# A nanobody against a PadR family regulator

The target is a PadR family transcriptional regulator from a Gemmatimonadota bacterium.

Target sequence: MGKYLLGEFEHLVLLTIIRLGDSAYGVSITNDLTAQTGKEVAQAATYLTLRRLEEKGWITGSAGEATAKRGGRVKRYYRITHAGLARVKESRDTLLSMWSGIGEQLS

Starting nanobody, numbered sequentially along the chain: QVQLQESGGGLVQAGGSLRLSCAVSGITVSDAFNYWYRQAPGKQRELVAIIDTNGGTDYADSAKGRFTISRDNTKNTVYLQMDNLKPEDTAVYYCNAEYGSVDYWGQGTQVTVSS

A model of the two together, with the target as the first chain:
Amino acid sequence: MGKYLLGEFEHLVLLTIIRLGDSAYGVSITNDLTAQTGKEVAQAATYLTLRRLEEKGWITGSAGEATAKRGGRVKRYYRITHAGLARVKESRDTLLSMWSGIGEQLS
Amino acid sequence: QVQLQESGGGLVQAGGSLRLSCAVSGITVSDAFNYWYRQAPGKQRELVAIIDTNGGTDYADSAKGRFTISRDNTKNTVYLQMDNLKPEDTAVYYCNAEYGSVDYWGQGTQVTVSS
């Protein structure tokens, strides 16, 4: 069922949030996605996905402290929720199961 | 004080076009992430489009290829160009600015697409 599988980009964003821990905010997530995938990732794509994941209850955002410089902006930091972690694990396990037994065909 | 005011909604025939405007005061639009949402009767509000601080854009699947978000920094205004409109696009459209981790909302503008 569609509810058990993440969209590919949603999956990557959730993994990036897990990877970044205390440092996960829109810019850092976008930069890590670009670094890990080798593809240019626009902030717009990241932020749209973050909004969707938050609406689904799979991540939570909280305000951090603004930078000290004039015009510094408050960053919104993201953490995966228990529900979000469960969705990532389900998607991982499904993909691993489907990979089982087809490795020879891909050689 | 941050304020957003939508305009440009109305009644339009299917296949037609409409351009929504969101006039912003109290912040510079290019310093915010700007979104368009819509809410049809009896449905949950859904995200339609985003423009980021660098001018990058993205769209919900229902809007891709038909809607274009843009920004005019000299007028401090965000736009949503809607082409090839369909009856299912009928909704109240809201603009949103995310600035300093706070969401600011406009009052909404009604778009009605008749068949």
């Amino acid at each position: 069922m569609g509810k058990y599988l993440l969209g590919e980009f949603e999956h990557l964003v959730l993994l990036t949030i897990i990877r970044l821990g205390d440092s996960a905010y829109g810019v850092s997530i976008t930069n890590d996605l670009t670094a890990q995938t080798g593809k240019e990732v626009a902030q717009a794509a990241t932020y749209l996905t973050l909004r969707r994941l938050e609406e689904k209850g799979w991540i939570t955002g909280s305000a951090g402290e603004a930078t000290a410089k004039r015009g510094g902006r408050v960053k919104r930091y993201y953490r995966i929720t228990h529900a979000g972690l469960a969705r990532v694990k389900e998607s991982r396990d499904t993909l691993l199961s489907m990979w089982s037994g087809i490795g020879e065909q891909l050689s | 004080q941050v304020q957003l005011q939508e305009s440009g909604g109305g009644l339009v025939q299917a296949g037609g076009s409409l351009r929504l405007s969101c006039a912003v005061s109290g912040i510079t639009v290019s310093d915010a992430f700007n979104y368009w949402y819509r809410q049809a009767p009896g449905k949950q509000r859904e995200l339609v489009a985003i423009i980021d601080t660098n001018g990058g854009t993205d769209y919900a699947d229902s809007a891709k290829g038909r809607f274009t978000i843009s920004r005019d920094n000299t007028k401090n205004t965000v736009y949503l160009q809607m082409d090839n409109l369909k009856p299912e696009d009928t909704a109240v459209y809201y603009c949103n600015a995310e600035y300093g981790s706070v969401d600011y909302w406009g009052q909404g503008t009604q778009v009605t697409v008749s068949s």

All structures and binding effects described here are computed predictions, not measurements.

## The CDR2 and CDR3 loops

Could G56Q+D58A cost the starting binder some of its grip on the target? Yes, the predicted grip loosens. In CDR2, Gln56 only grazes the target's Gln43 and Ala44, while Ala58 keeps Asp58's contacts with Ala44 and Leu48 but no longer reaches Ala45. The binder gains hydrogen bonds elsewhere, yet its Phe33, Ile50 and Asp52 each lose a contact, which may outweigh them. The starting design remains the baseline, the best design so far.

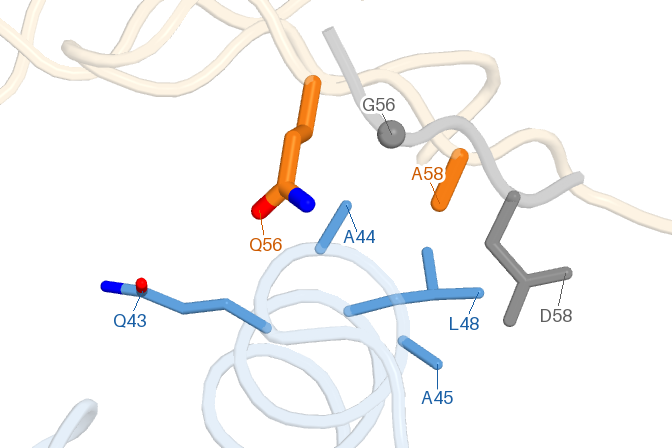
G56Q and D58A beside the target's Gln43, Ala44, Ala45 and Leu48, with old side chains gray, new ones orange and target residues blue. Dashes in these pictures mark polar contacts in a single prediction; the text goes by what most predictions agree on, which may be fewer bonds.

Is binding diminished in the N54P+S101K variant? Yes, predicted binding is greatly diminished. In the baseline, Asn54 of CDR2 brushes the target's Gln43, and Ser101 of CDR3 hydrogen bonds to the backbone of its Val74 and Arg76. The variant cannot be placed reliably on the target. Proline may distort CDR2, or lysine may be too long and too positive beside Arg76.

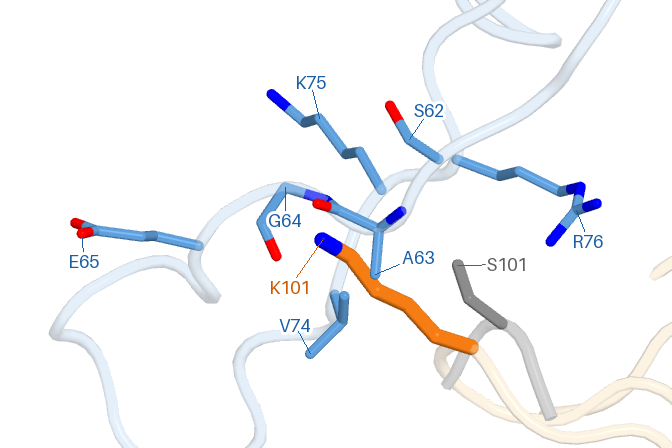
S101K laid onto the baseline's pose, near the target's Ala63, Val74, Lys75 and Arg76.

Is binding preserved, improved or reduced following G56Q+T57A? The prediction is that it improves. Gly56 hardly meets the target's Ala44, whereas Gln56 reaches across to lie against Ala42 in a target loop. Position 57 only skims Ala44, before and after. The added contact may explain the gain, although G56Q did not bring one when paired with D58A. Both changes enter the baseline.

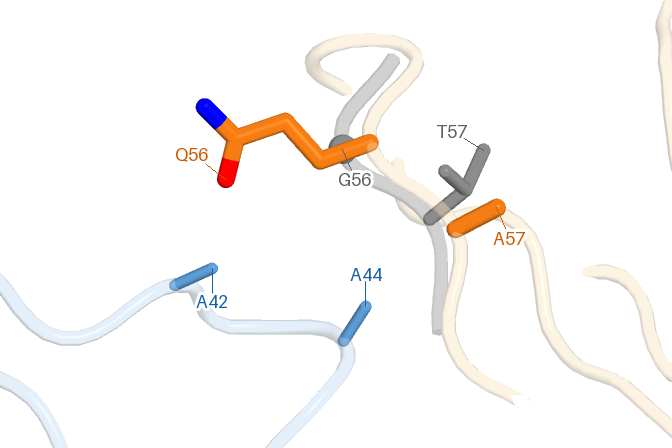
G56Q and T57A with the target's Ala42 and Ala44.

## Contacts with the target's helix and strands

How does Y35W+S101F compare with the baseline? It probably underperforms by a wide margin. Tyr35 in CDR1 lies against the target's Arg51 and hydrogen bonds to it, while Ser101 sits close to the target's backbone at Val74. Both replacements are bulkier, and no dependable binding arrangement emerges, so crowding at either site is plausible.

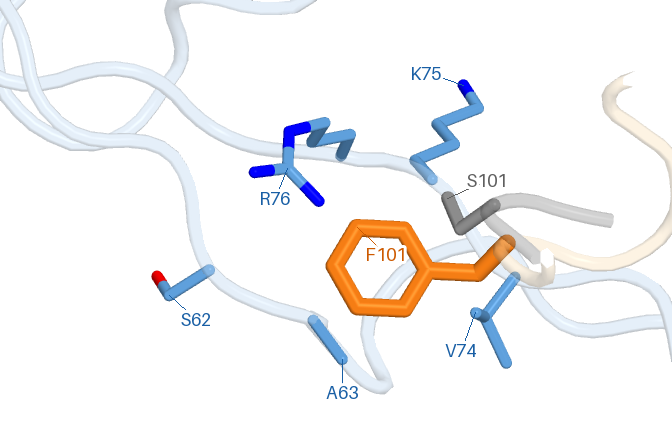
S101F among the target's Ser62, Ala63, Val74, Lys75 and Arg76.

Is the D52L+Y99S version a better binder than the baseline? No, it is predicted to be far poorer. The binder's Asp52 rests against the target's Gln43 and Ala44 and hydrogen bonds to the Ala44 backbone, and its Tyr99 leans on the target's Arg73. Leucine cannot make that bond, and serine lacks the ring. The variant's position is uncertain, and either change could be responsible.

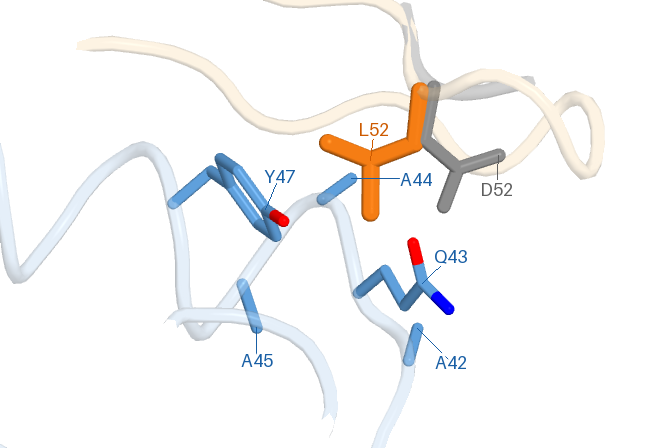
D52L superimposed on the baseline's pose, beside the target's Gln43, Ala44 and Tyr47.

Could Y35D+D58F weaken the binder's hold? Yes, the modelled hold weakens sharply, with no trustworthy fit to the target. Aspartate could in principle pair with the target's Arg51, but it has neither the reach nor the flat face of Tyr35. Phenylalanine may also be too large where Asp58 meets the target's Ala44, Ala45 and Leu48.

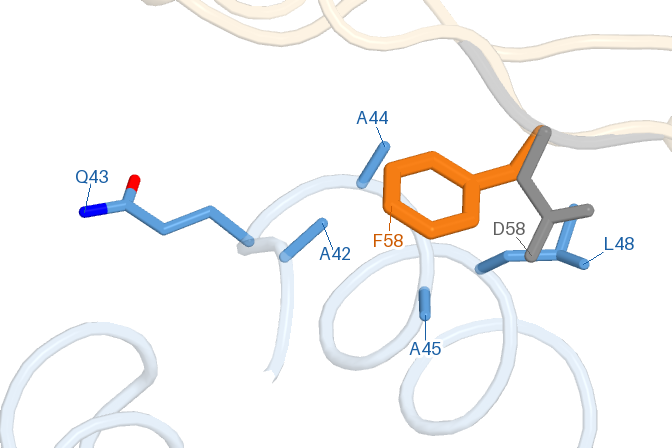
D58F placed on the baseline's pose, next to the target's Ala44, Ala45 and Leu48.

Does the I50D+S101T variant show diminished binding? Yes, computed binding falls steeply, and the variant finds no convincing placement. Ile50 in CDR2 nestles against the target's Ala44, Tyr47 and Leu48, a largely nonpolar patch where burying a charge would likely be costly. Threonine is a milder change, keeping the hydroxyl with which Ser101 bonds to the target's backbone.

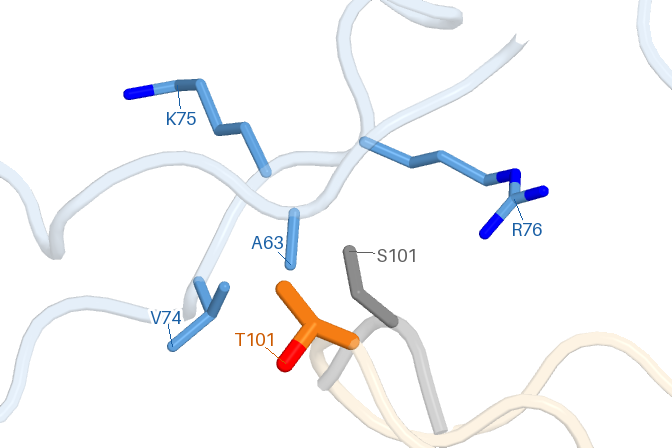
S101T laid onto the baseline's pose, with the target's Ala63, Val74, Lys75 and Arg76.

Does N34T+S101T preserve, improve or reduce binding? It improves predicted binding. Position 34 in CDR1 has no lasting target contact either way. Thr101, with its extra methyl group, fits against the target's Ala63, Val74, Lys75 and Arg76, and bonds to Arg76 through its own backbone in place of serine's hydrogen bonds. The binder's Asn96 gains a hydrogen bond to the target's Arg51, and Asp103 a salt bridge to Arg76.

Both changes join the baseline, and their shares of the gain cannot be separated. Since Thr101 is tolerated here, I50D looks like the cause of the previous loss.

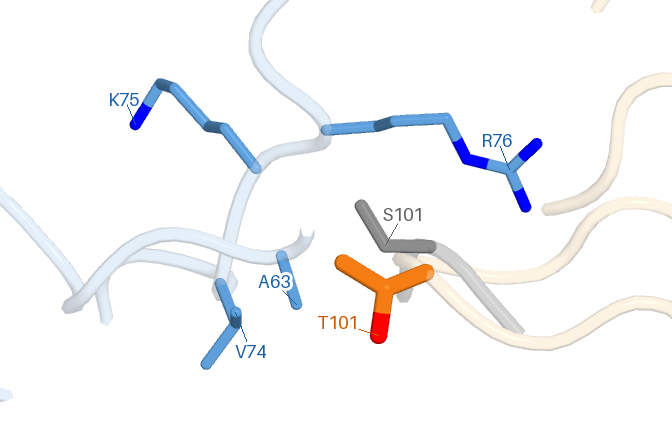
S101T beside the target's Ala63, Val74, Lys75 and Arg76.

## The helical face from Gln43 to Leu48

How does D52K+Q56S fare against the baseline? It probably falls far short, and its docking is unreliable. Lysine puts a long, positive side chain where the short Asp52 accepts a hydrogen bond from the target's Ala44 backbone. Serine may be too short to keep Gln56's contact with the target's Ala42.

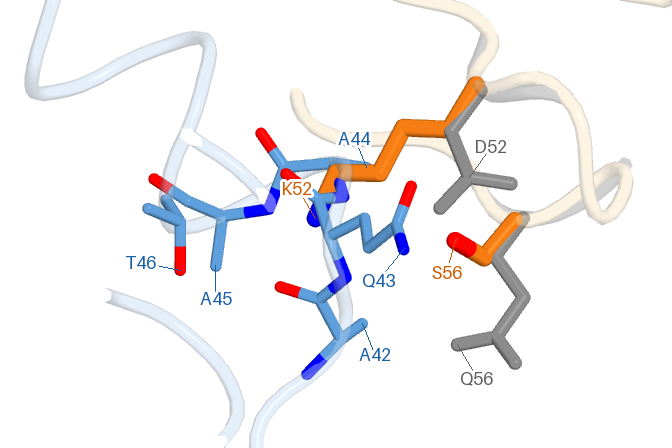
D52K and Q56S overlaid on the baseline's pose, along the target's Ala42 to Thr46.

Does Y35R+D58L make a better binder? No, the prediction is for a much poorer one, with no settled position on the target. Arginine replaces the ring lying against the target's Arg51 with a like charge, which may repel it. Leucine is bulkier than Asp58 and may fit poorly against the target's Ala44, Ala45 and Leu48.

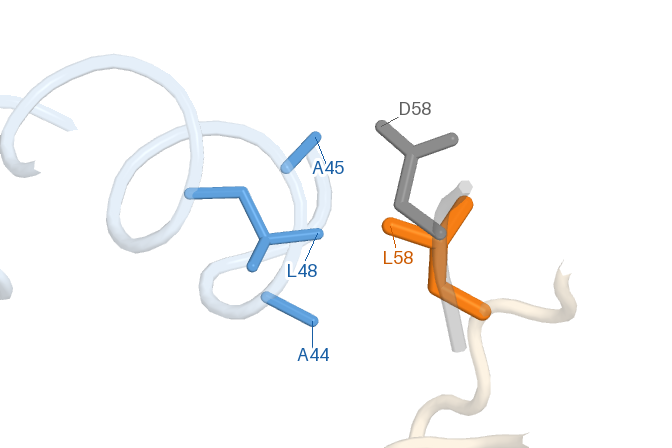
D58L with the target's Ala44, Ala45 and Leu48.

Might F33G+D52N cost the binder some grip? Yes, it is expected to lose a great deal, and no credible complex forms in the model. Glycine removes the CDR1 ring that contacts the target's Gln43 and Tyr47. Asparagine keeps Asp52's shape but drops its charge, perhaps weakening the bond to the target's Ala44 backbone. The lost ring is the more drastic change, though it is not tested alone.

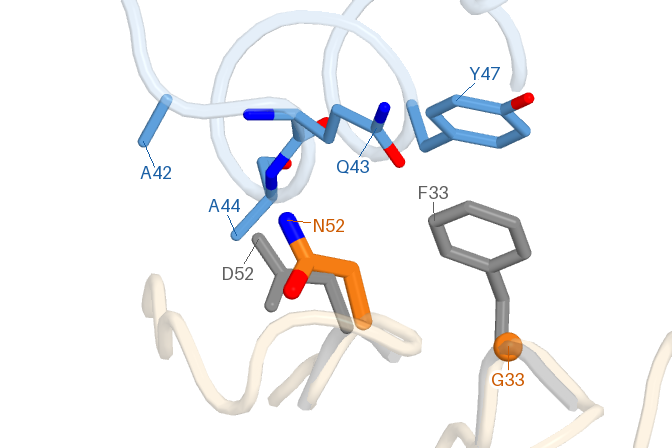
F33G and D52N laid onto the baseline's pose, near the target's Ala42, Gln43, Ala44 and Tyr47.

Is binding diminished with F33W+G100N? Yes, severely so in the prediction, which leaves the binder's placement in doubt. Tryptophan may overfill the space Phe33 occupies beside the target's Gln43 and Tyr47. Gly100 has no steady target contact, but glycine permits backbone bends that CDR3 may need.

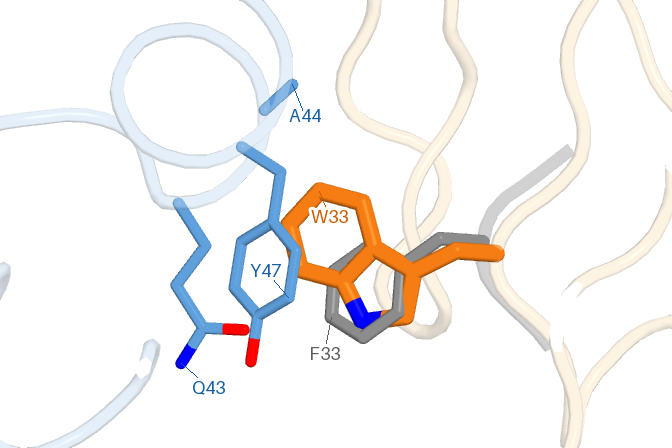
F33W next to the target's Gln43, Ala44 and Tyr47.

Is binding preserved, improved or reduced after D52I+D58A? It is improved, according to the model. Ile52 gives up aspartate's hydrogen bond but keeps contact with the target's Gln43 and Ala44 and adds Tyr47. Ala58 still meets Ala44 and Leu48. In the binder's framework, Tyr37 now touches and hydrogen bonds to the target's Glu55, and Leu47 reaches the target's Arg52. The binder's Phe33, Ile50 and Gln56 lose contacts with Gln43, Ala44 and Ala42, respectively.

Trading two charges for nonpolar side chains plausibly suits this face, and both changes pass into the baseline. Context seems to matter, however, since D58A with G56Q and Leu52 with Y99S each lowered predicted binding.

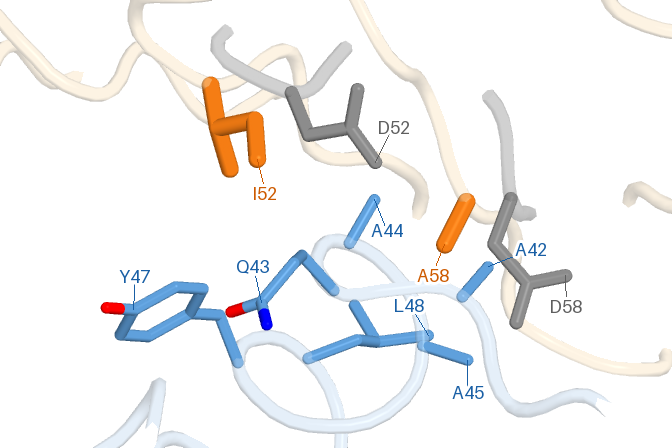
D52I and D58A facing the target's Gln43, Ala44, Ala45, Tyr47 and Leu48.

## Around the target's Arg51

How does D31I+D103I measure up to the baseline? It probably underperforms. Position 31 in CDR1 has no steady target contact in either design. Asp103 in CDR3 forms a salt bridge with the target's Arg51, which Ile103 merely brushes. That lost charge pair is the likeliest explanation. The binder's Tyr35 regains a hydrogen bond to Arg51, but its Leu47 loses touch with the target's Arg52.

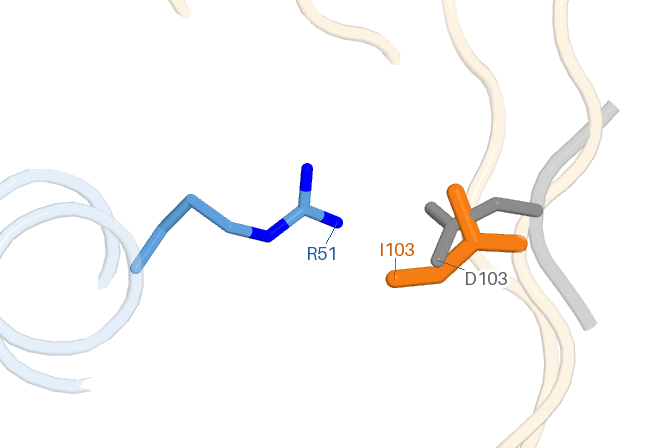
D103I beside the target's Arg51.

Is the A57L+E98D version the better binder? No, the two are predicted to be on par, so the baseline stays. Leu57 skims the target's Ala44 just as alanine does. In CDR3, Asp98 keeps Glu98's salt bridge to the target's Arg51 and adds a salt bridge and a backbone hydrogen bond to Arg73. The binder's Asp31, Tyr99 and Gly100 also gain backbone hydrogen bonds. The contacts do not explain why these additions bring no benefit.

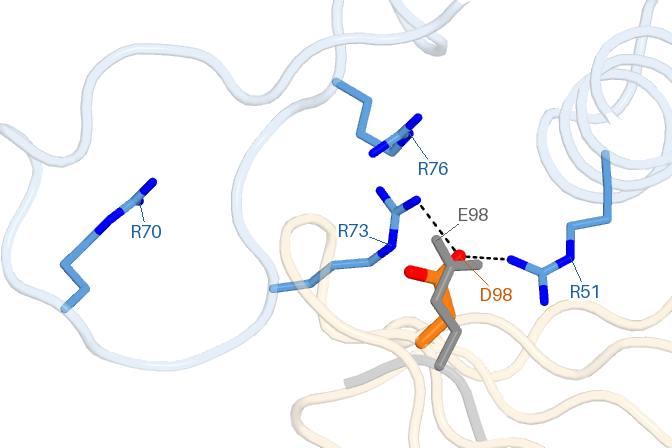
E98D among the target's Arg51, Arg70, Arg73 and Arg76.

Could F33Y+Y35I loosen the binder's grip? Yes, the computed grip loosens greatly. Tyr33 still lies against the target's Tyr47, and Ile35 against its Arg51. Elsewhere, the binder's Thr101 picks up the target's Ala63 while Leu47 loses Arg52. Such small shifts hardly account for the drop, though isoleucine may be a poor substitute for an aromatic face beside arginine.

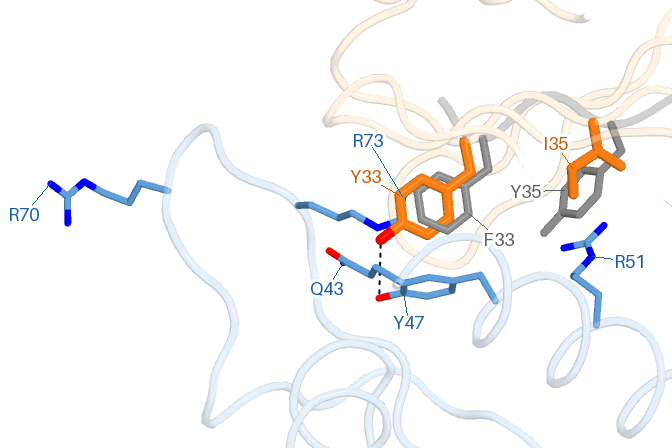
F33Y and Y35I with the target's Gln43, Tyr47, Arg51, Arg70 and Arg73.

Is binding diminished in the F33Y+N96P variant? Yes, predicted binding is much diminished. Tyr33 adds a hydrogen bond to the target's Tyr47, but Pro96 loses Asn96's bond to the target's Arg51 and may strain the base of CDR3. The binder's Tyr35, Tyr37 and Tyr99 gain contacts, while Leu47 again loses the target's Arg52. Both F33Y variants fare badly, so the added hydroxyl may itself be unwelcome.

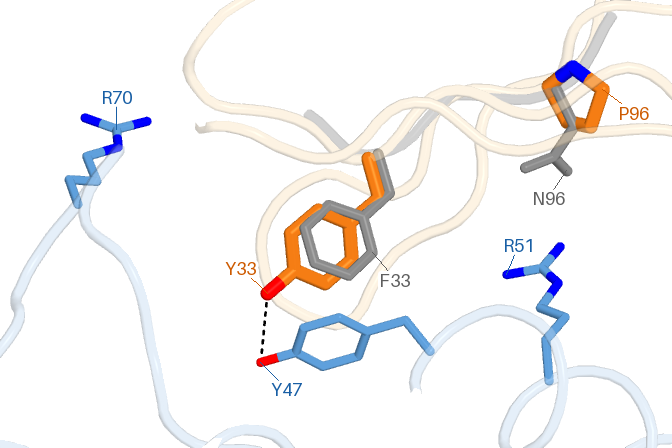
F33Y and N96P near the target's Tyr47, Arg51 and Arg70.

## The whole interface

The best design carries N34T+D52I+G56Q+T57A+D58A+S101T. It is predicted to bind far better than the starting nanobody, with a confidently modelled interface.

Final sequence: QVQLQESGGGLVQAGGSLRLSCAVSGITVSDAFTYWYRQAPGKQRELVAIIITNGQAAYADSAKGRFTISRDNTKNTVYLQMDNLKPEDTAVYYCNAEYGTVDYWGQGTQVTVSS

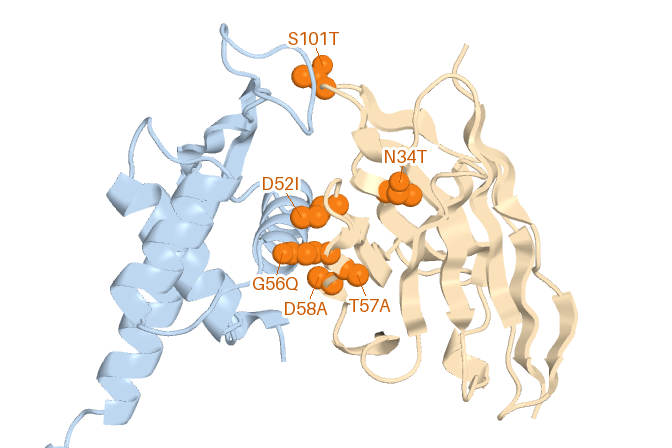
The final complex, with the target pale blue, the binder pale orange and side chains that differ from the start as orange spheres.

What does this target want from a binder? The predictions favor a close, mostly nonpolar fit over the target's Ala44, Tyr47 and Leu48, supplied by the binder's Phe33, Leu47, Ile50, Ile52 and a small Ala58. At the edge, Gln56 hydrogen bonds to the backbone of the target's Gln43 and Ala44 in the final model.

They also favor surrounding the target's Arg51 with complementary groups: Tyr35's ring, hydrogen bonds from Tyr37 and Asn96, and negative charges at binder positions 98 and 103, with glutamate or aspartate serving at 98. Tyr37 also bonds to the target's Glu55. Small serine or threonine is favored at binder position 101, although Thr101 is not among the final model's main contacts.

The predictions argue against replacing the binder's Phe33 or Tyr35, putting a charge at 50, lysine at 52 or proline at 54 or 96, adding bulk at 58 or 101, and removing the acid at 103. Each of these changes came with a partner, so the warnings are inferences, best supported at positions 33 and 35, where every replacement accompanies a large predicted loss.